# Fitting a nanobody to an Actinosynnema aldolase

How do you grip a surface that offers few large side chains to hold? This site on deoxyribose-phosphate aldolase/phospho-2-dehydro-3-deoxyheptonate aldolase from Actinosynnema combines alanine-rich helices, loops containing glycine and proline, and scattered arginines. A binder must reconcile shallow greasy patches with exposed backbone and charge.

Target sequence: MTPFRTFARQLRIRRMHQHGGPRLLLVPLEQPAAGCGSLARTVAEVIDGGADAVVLHKGLLRHVHPESFTSASLVVNLSASTKHAPDSTHLVAHVEEAVRLGADAVCVSVDFGSDGENRQIADLATVAEECDRWNVPLLASVHPRGPEQGSPELLARAAGLAVDLGADLVELPPVADHAAQADVIAGCAIPVLIAVTHHRVDAETVAEARRALAAGSGGITAGQAVADSGDPAALARVLANVVHADAPRGIPSARSRPHGV

Starting nanobody: QVQLVESGGGLVQAGGSLRLSCAASGFTVSSYPMRWYRQAPGKEREWVAAIDSGDGYTYYADSVKGRFTISRDNAKNTVYLQMNSLKPEDTAVYYCNVILNSRLLLKENYWGQGTQVTVSA

Predicted starting complex, target first:
């Protein structure tokens, strides 16, 4: 049974799938790393490589070209923390504001297992209600913290909460144990994106993405791994090829032949 | 109508072999990662093996690595699990699984009815 969504929310979701398949590559670039040189160029390069969306904080929008987002969606991250308190995430923007700035979707991070968890869950609930009012897709990003970080049980509970609050997507860290990763993904009622970790070797990043997809993920996010790559466009293209490598059930894309000819 | 139908289970002595089949309809097996799970009596269902879409990379649980092989035949739209060197601990109902994600962010998790494998000492 298809969940009810308004016209606008459905349209924004469809726009994220410009490659014609169901699986998504998101590239978080909220923290332009030292050595990047130019955020606008990096954004353009990862989109040219095949990223379906780029995730940015609102203040970074003045440093990128709107034209880049004709080929990919803009996700505005409404959450931020400082380096001094990385598990003390706060809301720094509103959904209405993000829409006025041109967001196609919004993202909220929650530090599960941290001292601020309850406040951050309340923040996610507030944003979820605003997403319902503004018809904007919501990505919930799970950041496991504390002594239970890395626990598949914590991730399953966090994903279940994101579902209960009405997120359209949930982002989880990878689980090293493939069986546990598959179980967490299978038990989640909405698509799961796996946030690939930073690896010294790009081939390890790609292998991690492949394992996540084999476990049933709806895609991946690859922020730091791509940002720190010697060639962000090349890595984005390899990841996009892996992510988009299927012919899904559903409406044919503009780039594919009609089904059943 | 998405459907998964497992077959090939049975009774076998320890050290023996079986090949399980999962016949799929309503979708193309090469387009989605496919998985085998098993559930022993009184135990939680556990993942056994996966085969990736496209290139067909395979993944295995440590308990079956080197003994089990997942494969597919795209012409028959069927996924297989070749089980060699079977042990009594492999006794379980074996299930085939697929997760279909859509461009509307809809997720459908399908399971077959399962096939019983019994390994006698």

All structures and binding effects here are computed, and only experiments could confirm them. Numbering runs sequentially along each chain, not by an antibody scheme. Each round edits the template, meaning the best design so far.

## Round 1: I to D at position 99, S to G at position 102

Problem: Would ordering these CDR3 edits give a better binder?

Solution: No, a far worse one is predicted. The template's I99 rests against target A186, while its S102 only grazes target H17 and P22. The variant cannot be placed reliably. Charge on a nonpolar patch may be costly, as may glycine's flexibility.

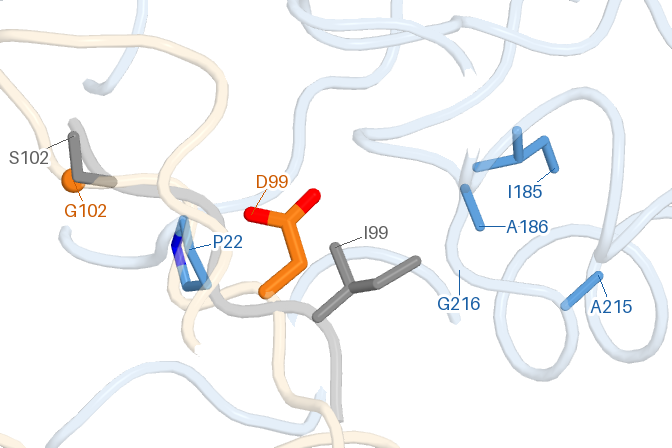
I to D at position 99 and S to G at position 102 near target A186 and P22, with old side chains gray, new ones orange and target residues blue. Here and below, any dashes link polar atoms that lie close in one sampled model; the discussion ignores those that don't recur across predictions.

## Round 2: I to P at position 99, L to P at position 105

Problem: With these CDR3 prolines, how does binding compare with the template's?

Solution: It is predicted to be far worse, with no dependable docking. Besides the I99 contact, the template has L105 nestled among target I13, H17, D168, L169 and P191. Proline shortens both side chains and constrains the backbone, plausibly distorting the loop.

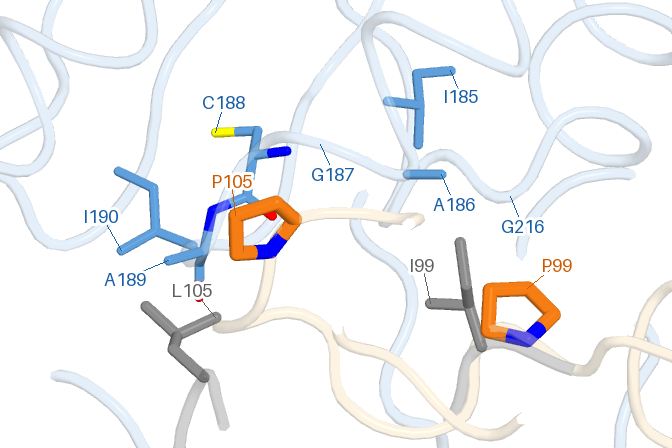
Proline at positions 99 and 105, overlaid on the template's pose near target A186 and I190.

## Round 3: Y to T at position 32

Problem: Does this CDR1 variant lose or gain affinity?

Solution: It gains predicted affinity and becomes the template. Binder Y32 leans on target P248, whereas T32 makes no lasting contact. Elsewhere, binder D52 gains a salt bridge to target R210. Perhaps removing the ring lets the binder settle more favorably.

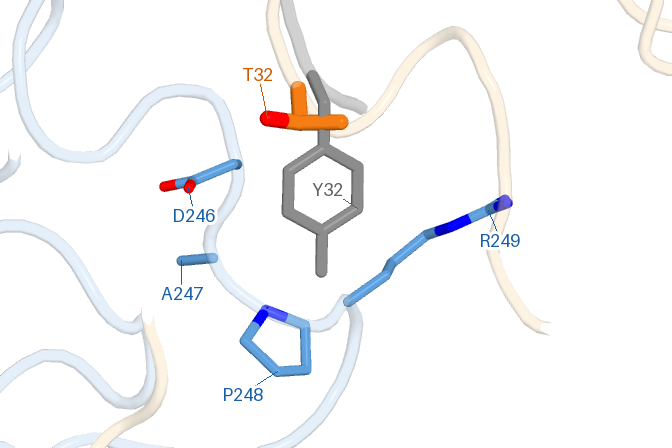
Y to T at position 32 beside target P248.

## Round 4: R to Q at position 103, K to D at position 107

Problem: Would changing these CDR3 charges give a better binder?

Solution: No, the prediction is worse, so the template stays. Binder Q103 keeps the arginine's hydrogen bonds to target H17 and G20 and removes a like charge near target R14. But binder D107 loses the lysine's hydrogen bonds to the backbone of target I185 and C188. That is the likelier cost, since a carboxylate cannot donate to carbonyls.

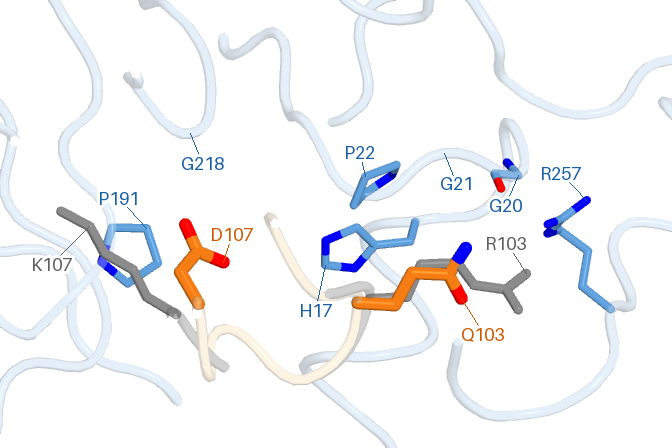
R to Q at position 103 and K to D at position 107 near target H17, G20 and P191.

## Round 5: P to R at position 33, N to S at position 109

Problem: How does binding compare after these CDR1 and CDR3 edits?

Solution: It is computed to be far worse, and the placement is uncertain. The template's P33 sits against target L213 and A214, and its N109 hydrogen-bonds to the backbone of target A186. Arginine may overfill the first spot, and serine may fall short at the second.

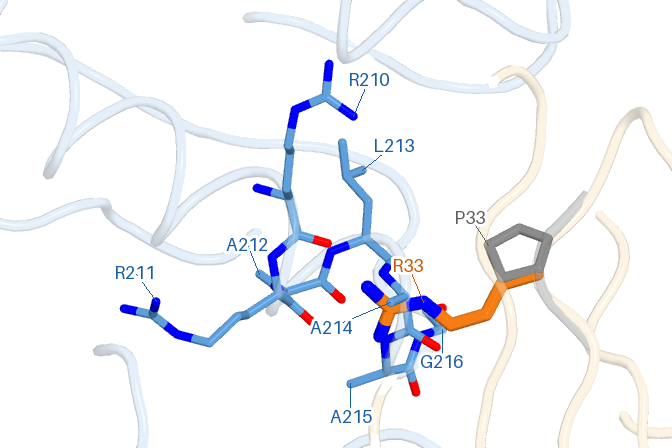
P to R at position 33, overlaid on the template's pose beside target L213 and A214.

## Round 6: R to Y at position 35, L to W at position 104

Problem: Do these aromatics in CDR1 and CDR3 lose or gain affinity?

Solution: They lose predicted affinity. Binder Y35 keeps the hydrogen bond to target A214's backbone and adds one to G216. Binder W104 retains its backbone bond to target R5 and adds contact with Q10 and R14. However, binder D52 loses its bridge to target R210, which may outweigh these gains.

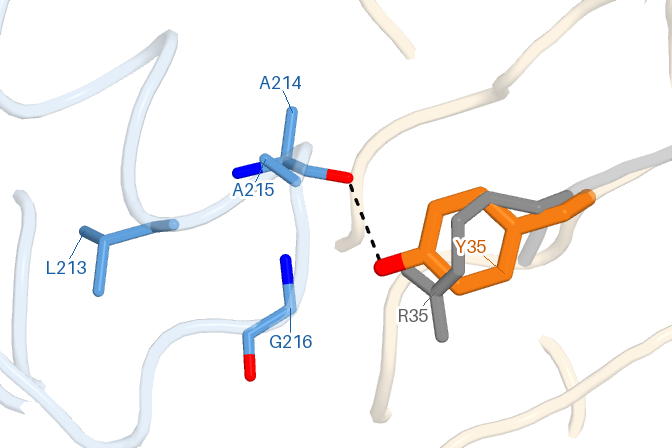
R to Y at position 35 beside target A214 and G216.

## Round 7: D to W at position 55, S to V at position 102

Problem: Would ordering these CDR2 and CDR3 edits give a better binder?

Solution: No, a far worse one is expected. Binder position 55 trades its salt bridge with target R210 for contact with A245, while V102 remains peripheral. Binder R103 also loses its backbone bond to target H17, and L105 leaves target P191. The disturbance seems to spread across the interface.

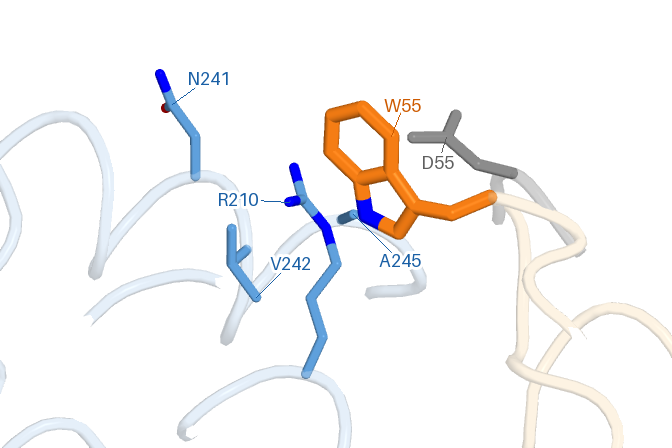
D to W at position 55 near target R210 and A245.

## Round 8: D to E at position 55, L to E at position 106

Problem: With these glutamates in CDR2 and CDR3, how does binding compare?

Solution: It is predicted to be better, and both carry forward. Binder E106 touches target T2 as leucine does, while E55 shows no persistent contact in place of the R210 bridge. The contacts do not explain the gain.

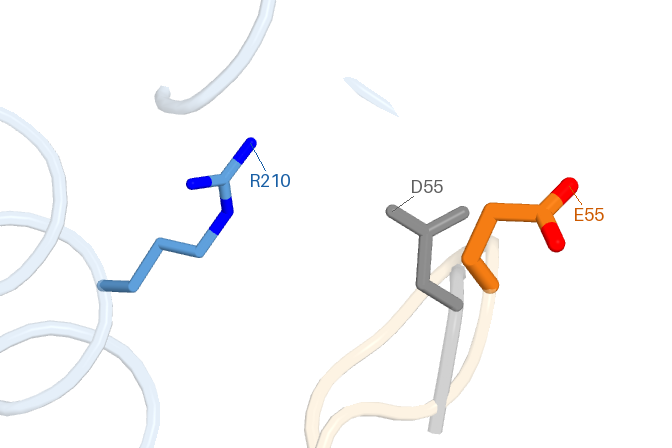
D to E at position 55 near target R210.

## Round 9: T to F at position 32, S to L at position 102

Problem: Do these hydrophobic edits in CDR1 and CDR3 lose or gain affinity?

Solution: They lose predicted affinity heavily, leaving no trustworthy binding arrangement. The template's T32 merely brushes target R23 and D246, and its S102 skims H17 and P22. A light contact need not mean room for bulk, though either edit could be responsible.

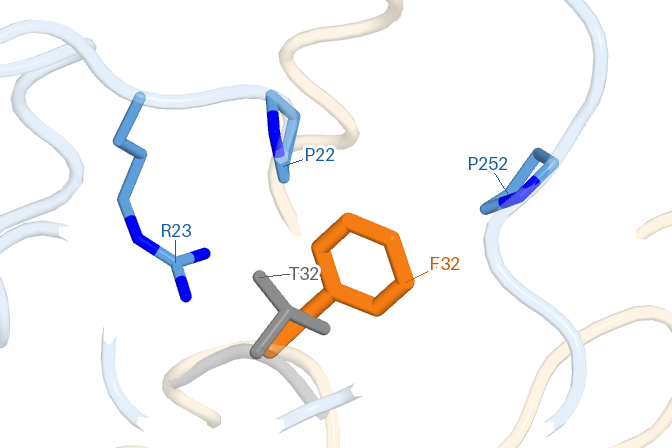
T to F at position 32 near target P22 and R23.

## Round 10: D to Y at position 52, E to Y at position 108

Problem: Would these tyrosines in CDR2 and CDR3 give a better binder?

Solution: No, the prediction is far worse. The binder shifts, taking position 52 from the vicinity of target R210 to H178, A182 and a hydrogen bond with D183. Position 108 loses its faint touch on target M1 and T2. Binder K107 and N109 lose backbone bonds to target I190 and A186, suggesting a poorer overall fit.

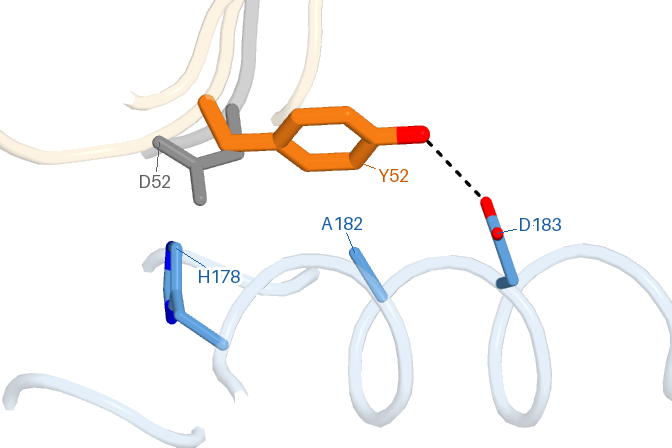
D to Y at position 52 near target H178, A182 and D183, with the old binder overlaid on the new pose.

## Round 11: R to H at position 35

Problem: After this CDR1 edit, how does binding compare?

Solution: It is modelled as worse. Histidine preserves the backbone bond to target A214 and the contact with A215, but binder P33 loses target L213 and other contacts rearrange. Arginine's reach or charge may help seat the binder.

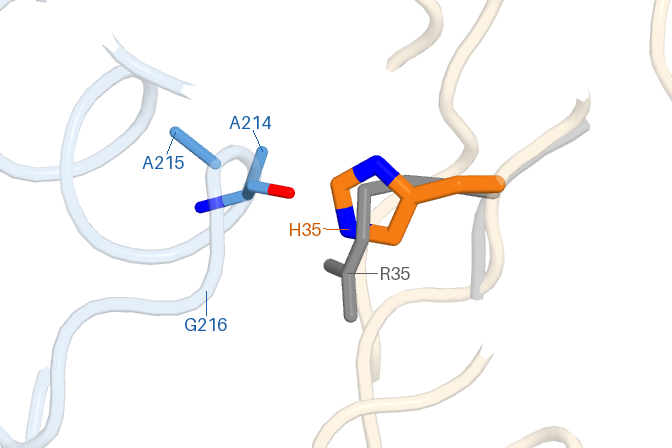
R to H at position 35 beside target A214 and A215.

## Round 12: G to N at position 26

Problem: Does this CDR1 variant lose or gain affinity?

Solution: Neither is predicted, so the template stays. Glycine and asparagine both lack a sustained target contact here, which probably explains the tolerance.

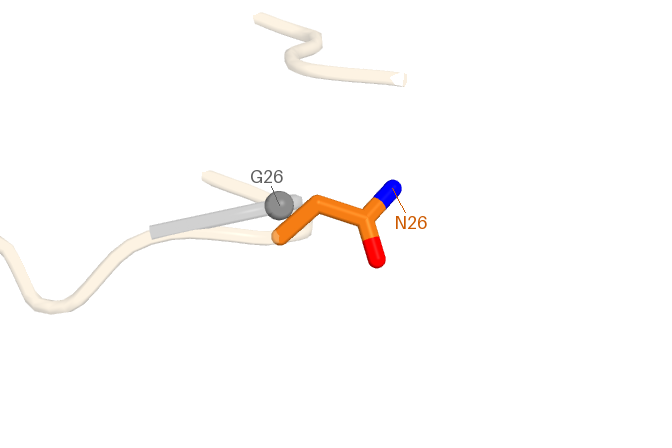
G to N at position 26, with no target residue close enough to draw.

## Round 13: T to N at position 32, N to H at position 101

Problem: Would ordering these CDR1 and CDR3 edits give a better binder?

Solution: Yes, a better one is predicted, and it becomes the template. Binder N32 only brushes target R23, but H101 turns glancing contacts into firm ones with target P22, P191 and G218. A flat ring plausibly suits these prolines, although the edits are not tested separately. The gain comes despite binder N109 losing its bond to target A186.

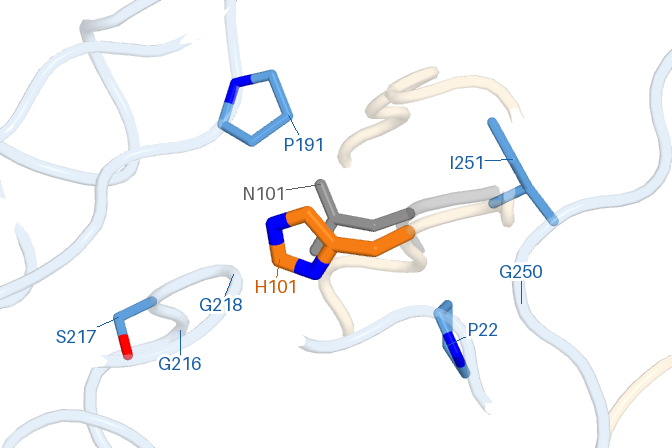
N to H at position 101 among target P22, P191 and G218.

## Round 14: S to T at position 31, S to A at position 53

Problem: With these CDR1 and CDR2 edits, how does binding compare?

Solution: It is predicted to be comparable, and neither is kept. Binder position 31 bonds to target R23 through its own backbone, which threonine preserves. Position 53 skims target R23 and A245 with or without its hydroxyl.

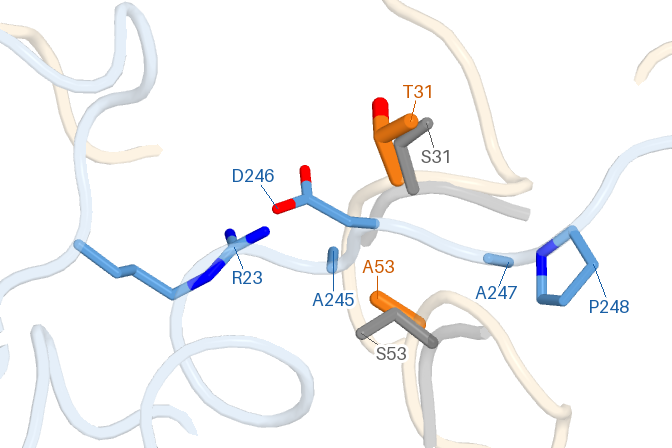
S to T at position 31 and S to A at position 53 near target R23 and A245.

## Round 15: S to G at position 30, S to A at position 53

Problem: Does trimming these CDR1 and CDR2 serines lose or gain affinity?

Solution: Predicted affinity holds about level, and the template stands. Binder position 30 stays unengaged, and A53 again just grazes target R23 and A245. Both hydroxyls appear dispensable.

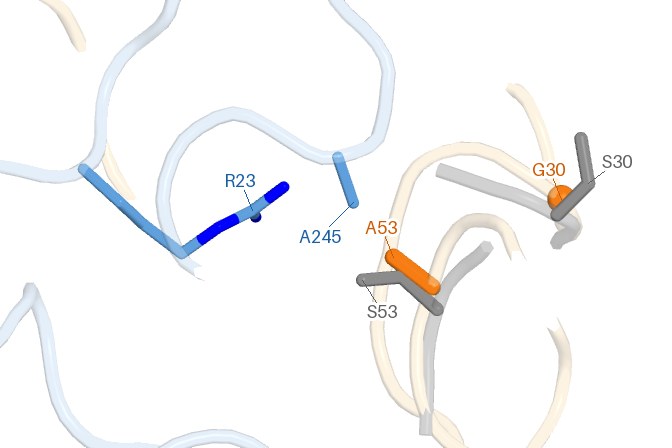
S to G at position 30 and S to A at position 53 near target R23 and A245.

## Round 16: E to G at position 108

Problem: Would this CDR3 edit give a better binder?

Solution: No, an equivalent one is expected, and it is not kept. A faint contact with target M1 disappears. Binder R103 gains a backbone bond to target G20 while K107 loses contact with target P191, changes that may offset each other.

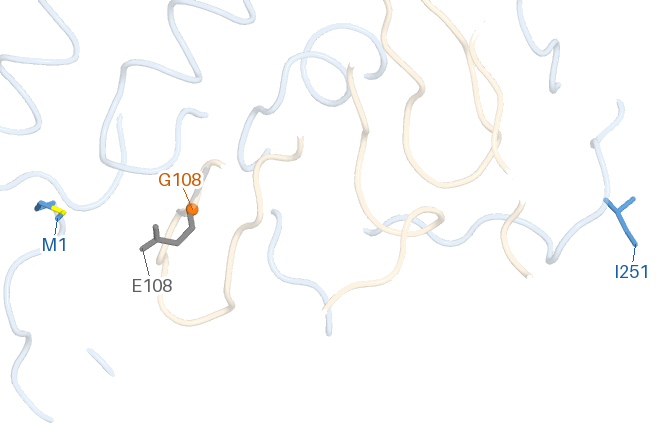
E to G at position 108 near target M1.

## The resulting design

The best design comes from round 13, carrying N32, E55, H101 and E106. It is predicted to bind far better than the start, with a confidently modelled interface.

Final nanobody: QVQLVESGGGLVQAGGSLRLSCAASGFTVSSNPMRWYRQAPGKEREWVAAIDSGEGYTYYADSVKGRFTISRDNAKNTVYLQMNSLKPEDTAVYYCNVILHSRLLEKENYWGQGTQVTVSA

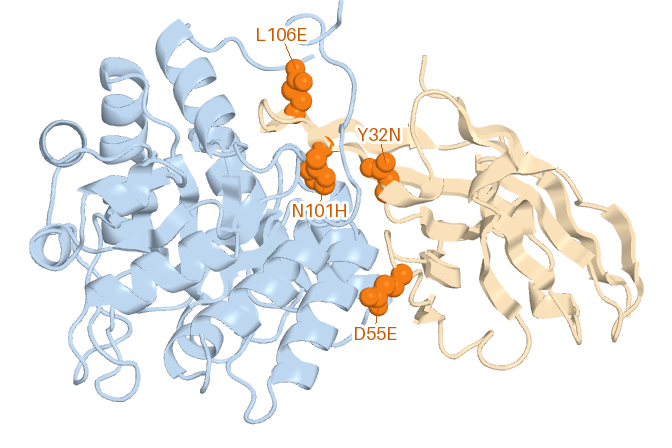
The final complex, with the target pale blue, the binder pale orange and side chains that differ from the start as orange spheres.

## What this target wants from a binder

The predictions favor nonpolar binder residues on the shallow patches: P33 at target L213 and A214, I99 at A186, and L105 around I13 and L169. Binder W47, Y57 and Y59 cover the helices near target H178 and R210, although no round tests them.

They also favor donors for exposed target backbone, namely binder R35 and K107, and a histidine ring at 101. In the final model, acidic binder D52 and E55 both bridge to target R210, and E106 hydrogen-bonds to target T2.

Position 32 appears to prefer a modest polar side chain. The predictions discourage aromatic replacements at 35, 52 and 55, prolines at 99 and 105, and charge reversal at 107, though most of that evidence comes from paired edits. Every variant altering S102 fares badly, always alongside another edit, so serine is the cautious choice there.